# Side-chain changes in a minibinder against a bacterial HD domain-containing protein

Target sequence: MNNKERFIEVYKKYIHREGSDKLLEYLMSHSSDFFDAPASARYHGNYDGGLVEHSLNVYDCLKDYLERTRVKTTYGLNYNDESIAIVALLHDLCKINCYKKGTRNVKENGQWKQVPTFEYNDTLPYGHGEKSVYMISGYMRLTREEAFAIRYHMGFSGSEDARNVGAAFEMFPLAFALSTADMEATYFIEGKN

Starting binder: QLLEQIAYEPDPRAQLRQILAFAEENADDGVDPEVVRRMVQFHREMFRHRFGEEGVRLLDEYL

Modelled complex:
């Protein structure tokens, strides 16, 4: 099962919120490059299909984290399967239509050559999480905790004020969990590939 | 007004007015034409999917 097929299967299995079918239709439409887009311009997931792959890796990491005995019993965290799927699968929608294929010249061993790259074309001066929340919210309602988790998913590496990040993690443990899963997917799954 | 609240607006003309008002609220010395262009680009494909070609036409009036 390829990543596109798996994403659609998980999405349809767990997300039944009003408007969720229309959002999936958008992701699959010609207006969205979600299934072909990279996850970043030059680093982890910087290839066709990197965005959907990253979204699934984050889902796998988040689900594993929330199933751990320590998390469930000592930290007392309990989230339904729908919320887990929503925040993980959809947190990076802000990257839809933000990159395009190009080349750049690099100098290797004294010689210039062209290499493939993605050029970042940020369409708004807003934080990535804020854009993702906006995009999702046009189709379906998010709970307050889901919205904060997606908004602050970049953690301290994003553009949000650090005090607001800390407050969001303290107030909404799902935001901490999602941010942690994002880093784990990036560095331990995608970084080893 | 928060950007995610604007997304809840079901009428494309009303949503566009809120987007433009949001841009003006966050401008120090008037709205930068490049910011308007980037906002239109960002909204264009979602407006097409959500509201059809009428939505796109409304956005294109501000280019």
């Amino acid at each position: 099962m390829n990543n596109k097929e798996r994403f659609i299967e998980v999405y349809k299995k767990y997300i039944h919120r009003e408007g969720s079918d229309k959002l999936l239709e958008y992701l699959m439409s010609h207006s969205s490059d979600f299934f072909d887009a990279p996850a970043s311009a030059r680093y982890h997931g910087n290839y066709d299909g990197g965005l959907v792959e990253h979204s699934l890796n984050v889902y796998d990491c988040l689900k594993d984290y929330l199933e751990r005995t320590r998390v469930k019993t000592t930290y007392g965290l309990n989230y339904n399967d729908e919320s887990i799927a929503i925040v993980a699968l959809l947190h990076d929608l802000c990257k839809i239509n933000c990159y395009k294929k190009g080349t750049r010249n690099v100098k290797e061993n004294g010689q210039w050559k062209q290499v493939p790259t993605f050029e970042y074309n940020d369409t708004l001066p807003y934080g990535h999480g804020e854009k993702s929340v906006y995009m999702i919210s046009g189709y379906m309602r998010l709970t307050r905790e889901e919205a904060f988790a997606i908004r602050y998913h970049m953690g301290f590496s994003g553009s949000e004020d650090a005090r607001n990040v800390g407050a969001a993690f303290e107030m909404f443990p799902l935001a901490f969990a999602l941010s942690t899963a994002d880093m784990e997917a990036t560095y331990f799954i995608e970084g080893k590939n | 007004q928060l950007l995610e609240q604007i997304a809840y607006e079901p009428d494309p003309r009303a949503q566009l007015r809120q987007i433009l008002a949001f841009a003006e609220e966050n401008a120090d010395d008037g709205v930068d034409p490049e910011v308007v262009r980037r906002m239109v680009q960002f909204h264009r494909e979602m407006f097409r999917h959500r509201f059809g070609e009428e939505g796109v036409r409304l956005l294109d009036e501000y280019l």

All structures and effects described here were predicted by computation, and none was tested experimentally.

## E45→P

Binder E45, in helix 3, hydrogen-bonded to and packed against target loop residue S31. When modeled, E45→P appeared to enhance binding, and it became the baseline. Proline kept the packing without the hydrogen bond, suggesting that a compact, uncharged residue sufficed here.

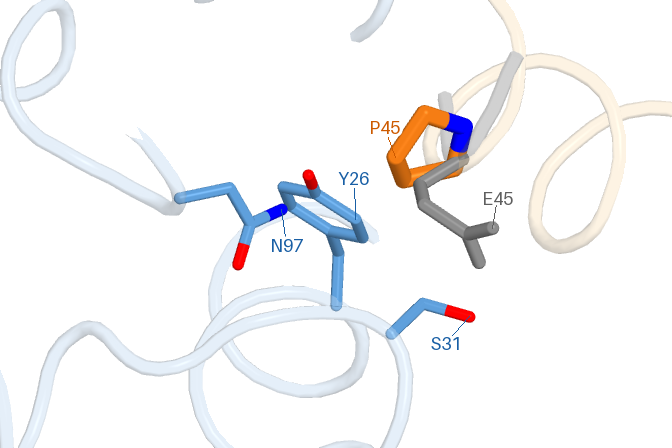
E45→P near target Y26, S31 and N97, with the old side chain gray, the new one orange and target residues blue. Each close-up shows one of several predicted models, with close polar atoms joined by dashes; some don't hold up in repeat predictions, and the text doesn't count them.

## R38→L + F42→W

In binder helix 3, R38 lay against target T123, and F42 against target L124, Y134 and M135. The variant was about equal to the baseline in predicted binding and was not kept. L38 still met target T123, while W42 retained the phenylalanine's partners and added T123. This hydrophobic patch apparently had room for a larger ring.

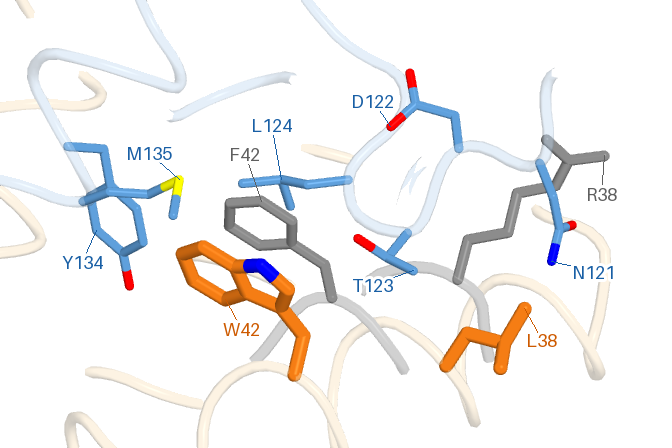
R38→L + F42→W beside target T123, L124, Y134 and M135.

## F42→S + R50→F

Binder F42 covered target L124, Y134 and M135; binder R50 packed against target G138 and Y139 and hydrogen-bonded to the G138 backbone. The predicted outcome was a large loss of affinity. No reliable binding arrangement emerged. Serine gave up hydrophobic bulk and phenylalanine could not donate arginine's hydrogen bond, so either change could have been responsible.

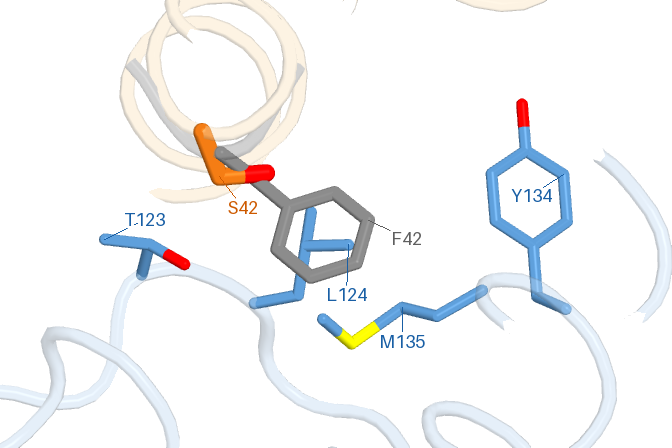
F42→S, overlaid on the baseline pose, with target L124, Y134 and M135.

## A7→L + R50→K

Binder A7, in helix 1, rested against target Y134 and S137, while binder R50 bonded to the target G138 backbone. Modeling indicated impaired binding. L7 kept alanine's partners, but K50 only grazed G138, and binder Q15 lost its hydrogen bond to target Y134. Lysine's shorter reach or crowding by leucine may have contributed.

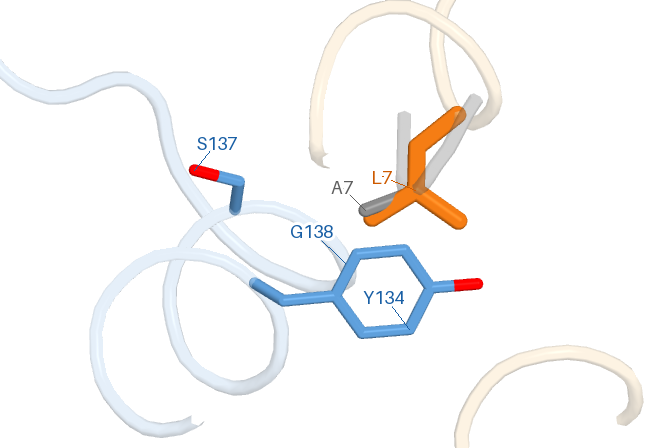
A7→L beside target Y134, S137 and G138.

## A7→I + F22→W

Binder A7 faced target Y134 and S137, and F22, in binder helix 2, met target Y126. This variant was predicted to be a much weaker binder than the baseline, and could not be placed with confidence. Both changes added bulk, possibly more than one or both sites could accept.

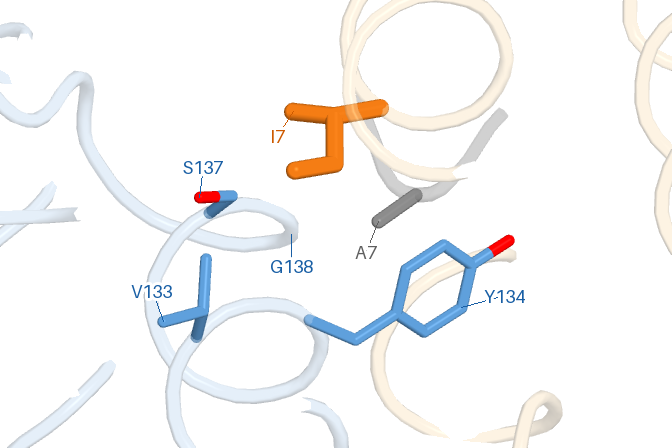
A7→I near target V133, Y134, S137 and G138.

## A7→G + R50→K

Binder A7 touched target Y134 and S137, and binder R50 engaged target G138 and Y139. Predicted affinity fell sharply, with no dependable pose. Alongside K50, glycine thus fared worse than leucine had. Removing the methyl group may have been costly when the arginine's hydrogen bond was also absent.

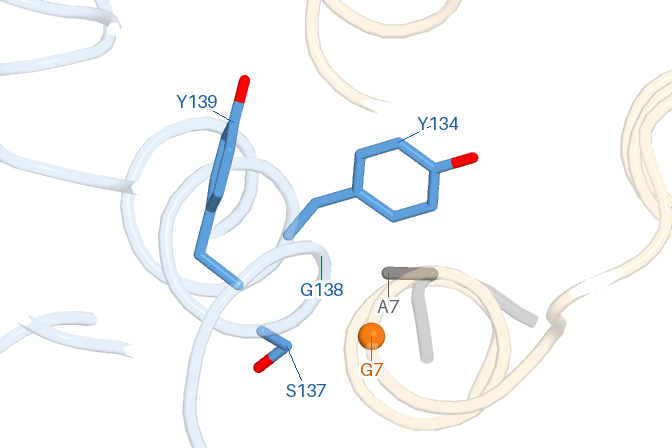
A7→G, overlaid on the baseline pose, with target Y134, S137 and G138.

## L2→S + R48→E

Binder L2, near the N terminus, made no persistent target contact, and R48, in binder helix 3, only brushed target S31. The modeled pair appeared to enhance binding and entered the baseline. Neither new residue touched the target consistently, so the contacts did not explain the gain.

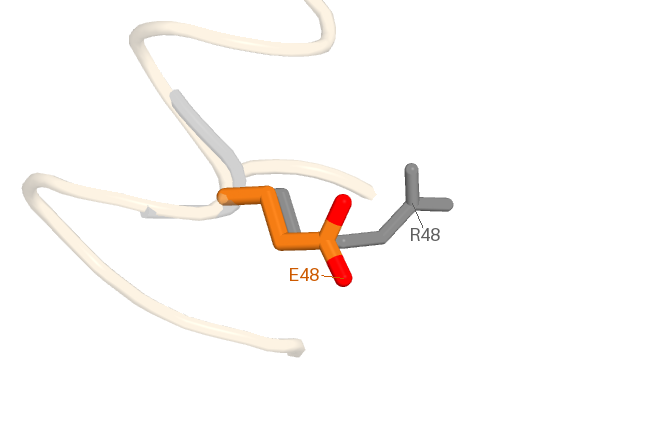
R48→E, with the old binder overlaid on the new pose and no target residue near enough to draw.

## Y8→L + F22→E

Binder Y8, in helix 1, packed against target S137 and R141, and binder F22 against target Y126. The variant was a far weaker binder than the baseline in the prediction. The pose shifted: E22 hydrogen-bonded to target Y126, but L8 lost steady contact, and binder E4, I6 and A7 lost packing on target V133, Y134 and S137, respectively. One or both aromatic rings probably helped to seat helix 1.

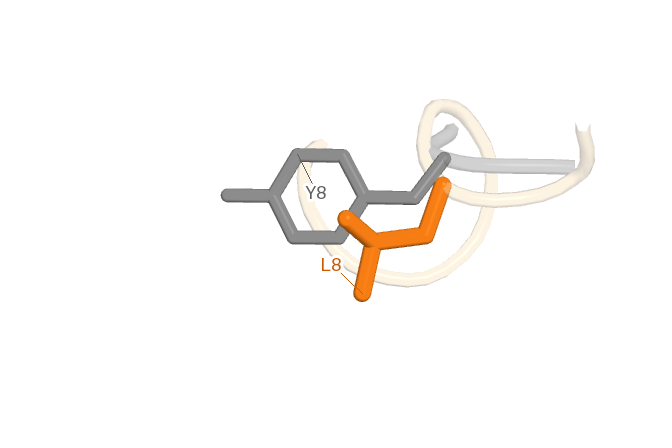
Y8→L, with the old binder overlaid on the new pose and no target residue within drawing range.

## H49→F + Y62→L

Binder H49, in helix 3, lay against target K22 and Y139; Y62, in binder helix 4, had no lasting target contact. A gain of affinity was predicted, and both changes were kept. F49 had the same partners, and L62 remained off the interface. Binder Y8 gained a hydrogen bond to target S137, and binder A27 met target P125. A nonpolar ring may have better suited the tyrosine and lysine's aliphatic stem, although its effect was not isolated.

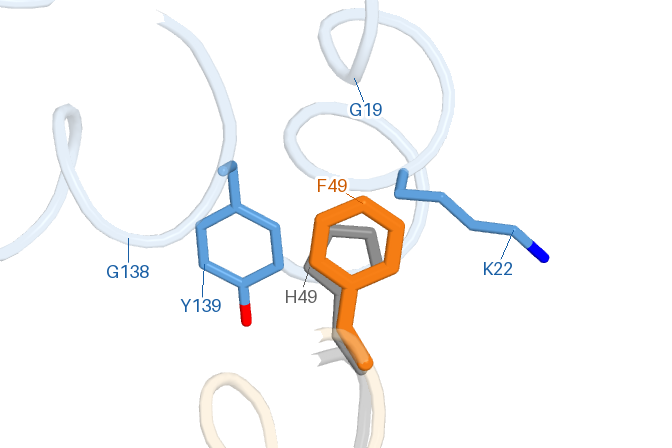
H49→F beside target K22, G138 and Y139.

## E4→F + A27→L

Binder E4, in helix 1, touched target V133, and binder loop residue A27 touched target P125. In the model, the changes appeared to impair binding. F4 additionally reached target A147 and L27 reached target Y126, but hydrogen bonds from binder Q15 to target Y134 and binder R38 to target N121 disappeared. The extra bulk may have disturbed the fit elsewhere.

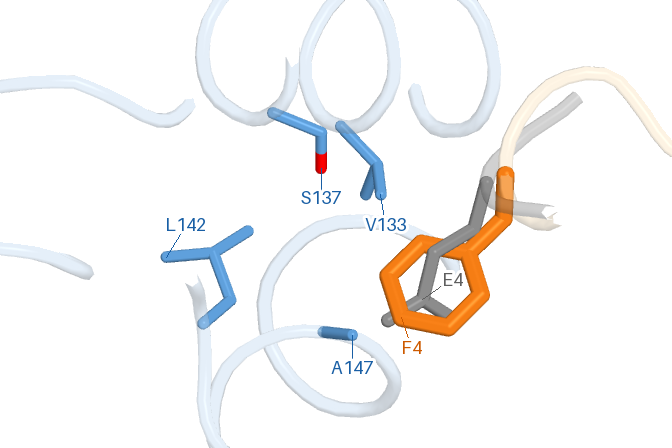
E4→F with target V133, S137, L142 and A147.

## A7→G + V35→L

Binder A7 packed against target Y134 and S137, while V35, in binder helix 3, scarcely reached target T123 and L124. The variant was predicted to bind more strongly than the baseline and replaced it.

L35 packed against target P125, and G7 only skimmed target Y134, S137 and G138. Hydrogen bonds formed between the binder E4 backbone and target S137, and between binder R38 and the target T123 backbone, while binder P45 regained packing on target S31. Binder Y8 lost its hydrogen bonds to target S137 and L142, as did binder Q15 to target Y134. Leucine's reach or a closer approach of helix 1 may have helped. Given its different result alongside K50, glycine's value apparently depended on context.

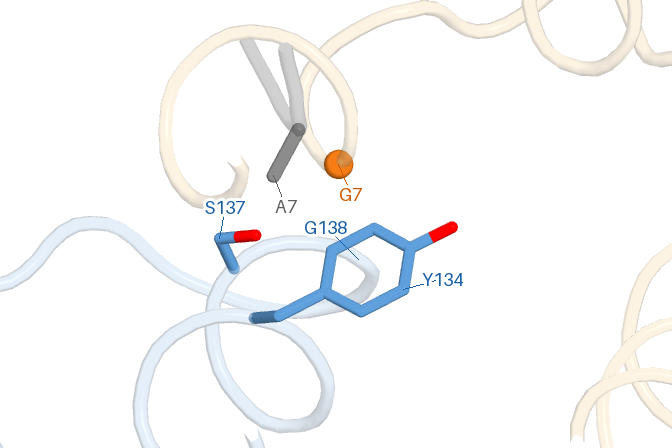
A7→G next to target Y134, S137 and G138.

## Q1→M + M39→L

Binder Q1, at the N terminus, had no stable target contact, and M39, in binder helix 3, packed against target L124. The predicted outcome was a loss of affinity. L39 kept that contact, M1 grazed target Y126 and E130, and binder L3 gained contacts with target L124, E130 and K131. However, binder E4, Y8 and L35 lost interactions with target S137, R141 and P125, respectively, suggesting an unfavorable resettling of the interface.

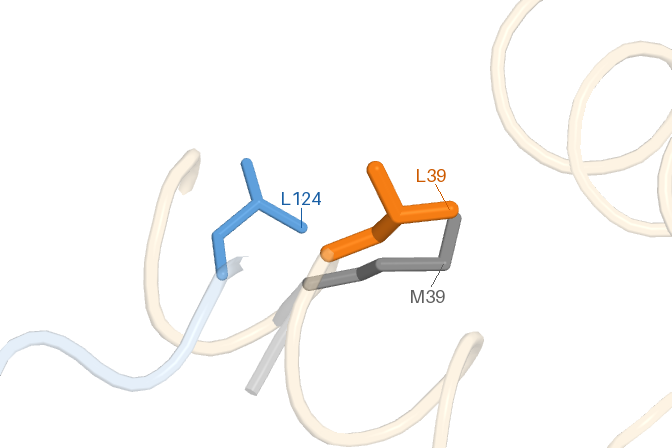
M39→L beside target L124.

## M46→F + E48→Q

In binder helix 3, M46 packed against target Y26 and M135, and E48 lightly touched target H30 and S31. Modeled binding was severely impaired. The pose shifted, placing F46 on target S137 and G138 and leaving Q48 without steady contact. Binder R38 bonded to target T123, and binder F42 and H43 met target Y126, but binder L3 lost its packing. The rigid ring probably did not fit methionine's site, though Q48 was not tested alone.

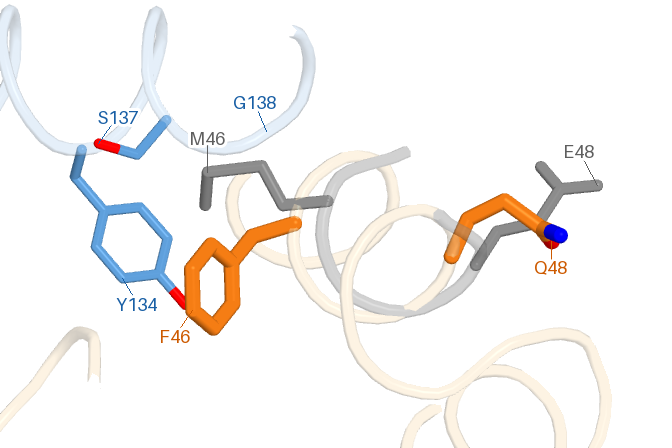
M46→F + E48→Q, with the old binder overlaid on the new pose, near target Y134, S137 and G138.

## L3→A

Binder L3, in helix 1, packed against target Y126, E130 and Y134. L3→A was expected to bind far more weakly than the baseline, and yielded no trustworthy pose. This single change identified L3 as an anchor, presumably because alanine was too short to span those residues.

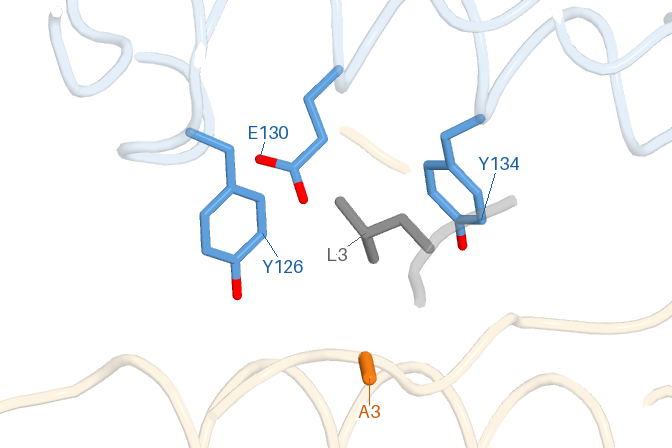
L3→A, overlaid on the baseline pose, with target Y126, E130 and Y134.

## L3→I + E48→V

Binder L3 bridged target Y126, E130 and Y134, whereas binder E48 made only glancing contact with target H30 and S31. A large drop in affinity was predicted, and the complex could not be confidently modeled. Isoleucine matches leucine in size but branches nearer the backbone, so shape may have mattered; an effect of V48 could not be excluded.

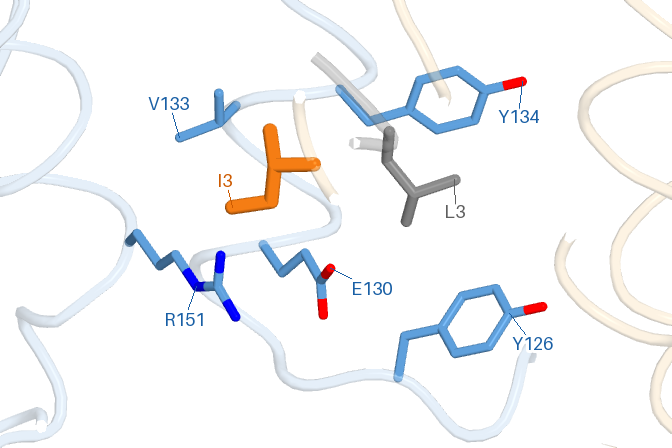
L3→I, overlaid on the baseline pose, with target Y126, E130 and Y134.

## F42→H + M46→L

Binder F42 contacted target L124, K131, Y134 and M135, and binder M46 contacted target Y26 and M135. The modeled changes appeared to impair binding greatly, leaving the pose uncertain. Histidine's polarity or leucine's branching may have spoiled the hydrophobic packing around target M135.

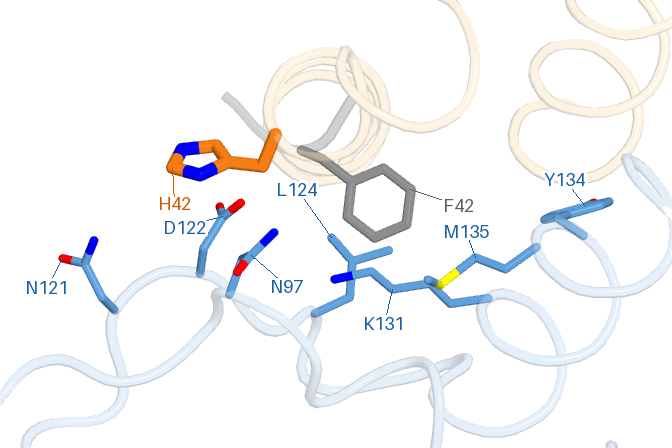
F42→H among target L124, K131, Y134 and M135.

## Final design and target preferences

The best design carried L2→S + A7→G + V35→L + E45→P + R48→E + H49→F + Y62→L. It had a confidently modeled interface and far better predicted binding than the starting binder.

Final sequence: QSLEQIGYEPDPRAQLRQILAFAEENADDGVDPELVRRMVQFHRPMFEFRFGEEGVRLLDELL

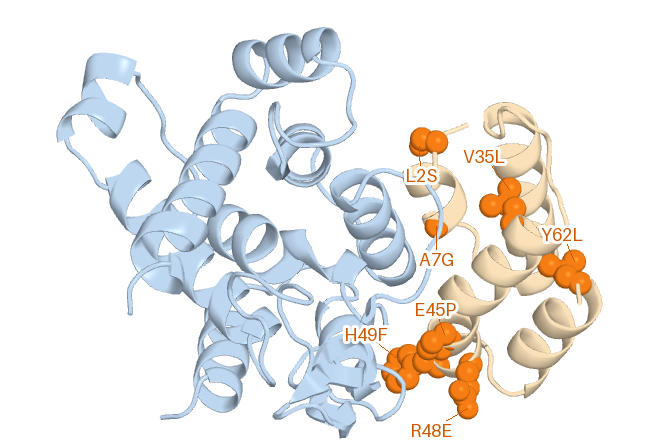
The final complex, with the target pale blue, the binder pale orange and side chains that differ from the start as orange spheres.

The predictions favored hydrophobic coverage of target L124, Y126, Y134 and M135 by binder helices 1 to 3. The clearest preference was leucine over alanine at binder position 3. Paired changes suggested a large aromatic at 42, flexible methionine at 46 against target Y26 and M135, and retention of binder Y8, F22 and M39. Around this core, they favored binder L35 on target P125, P45 on target S31, and F49 against target K22 and Y139.

The favored polar contacts included binder R50 to the target G138 backbone, H43 to target Y134 and R38 to the target T123 backbone. Binder R37 also formed a salt bridge with target D122, although binder E34 placed a like charge nearby.

The predictions argued against shortening or reshaping binder L3, placing small or polar residues at 42, and replacing M46 or R50. Added bulk at binder positions 4, 7, 22 and 27 also appeared only in less favorable variants, though always with a second change.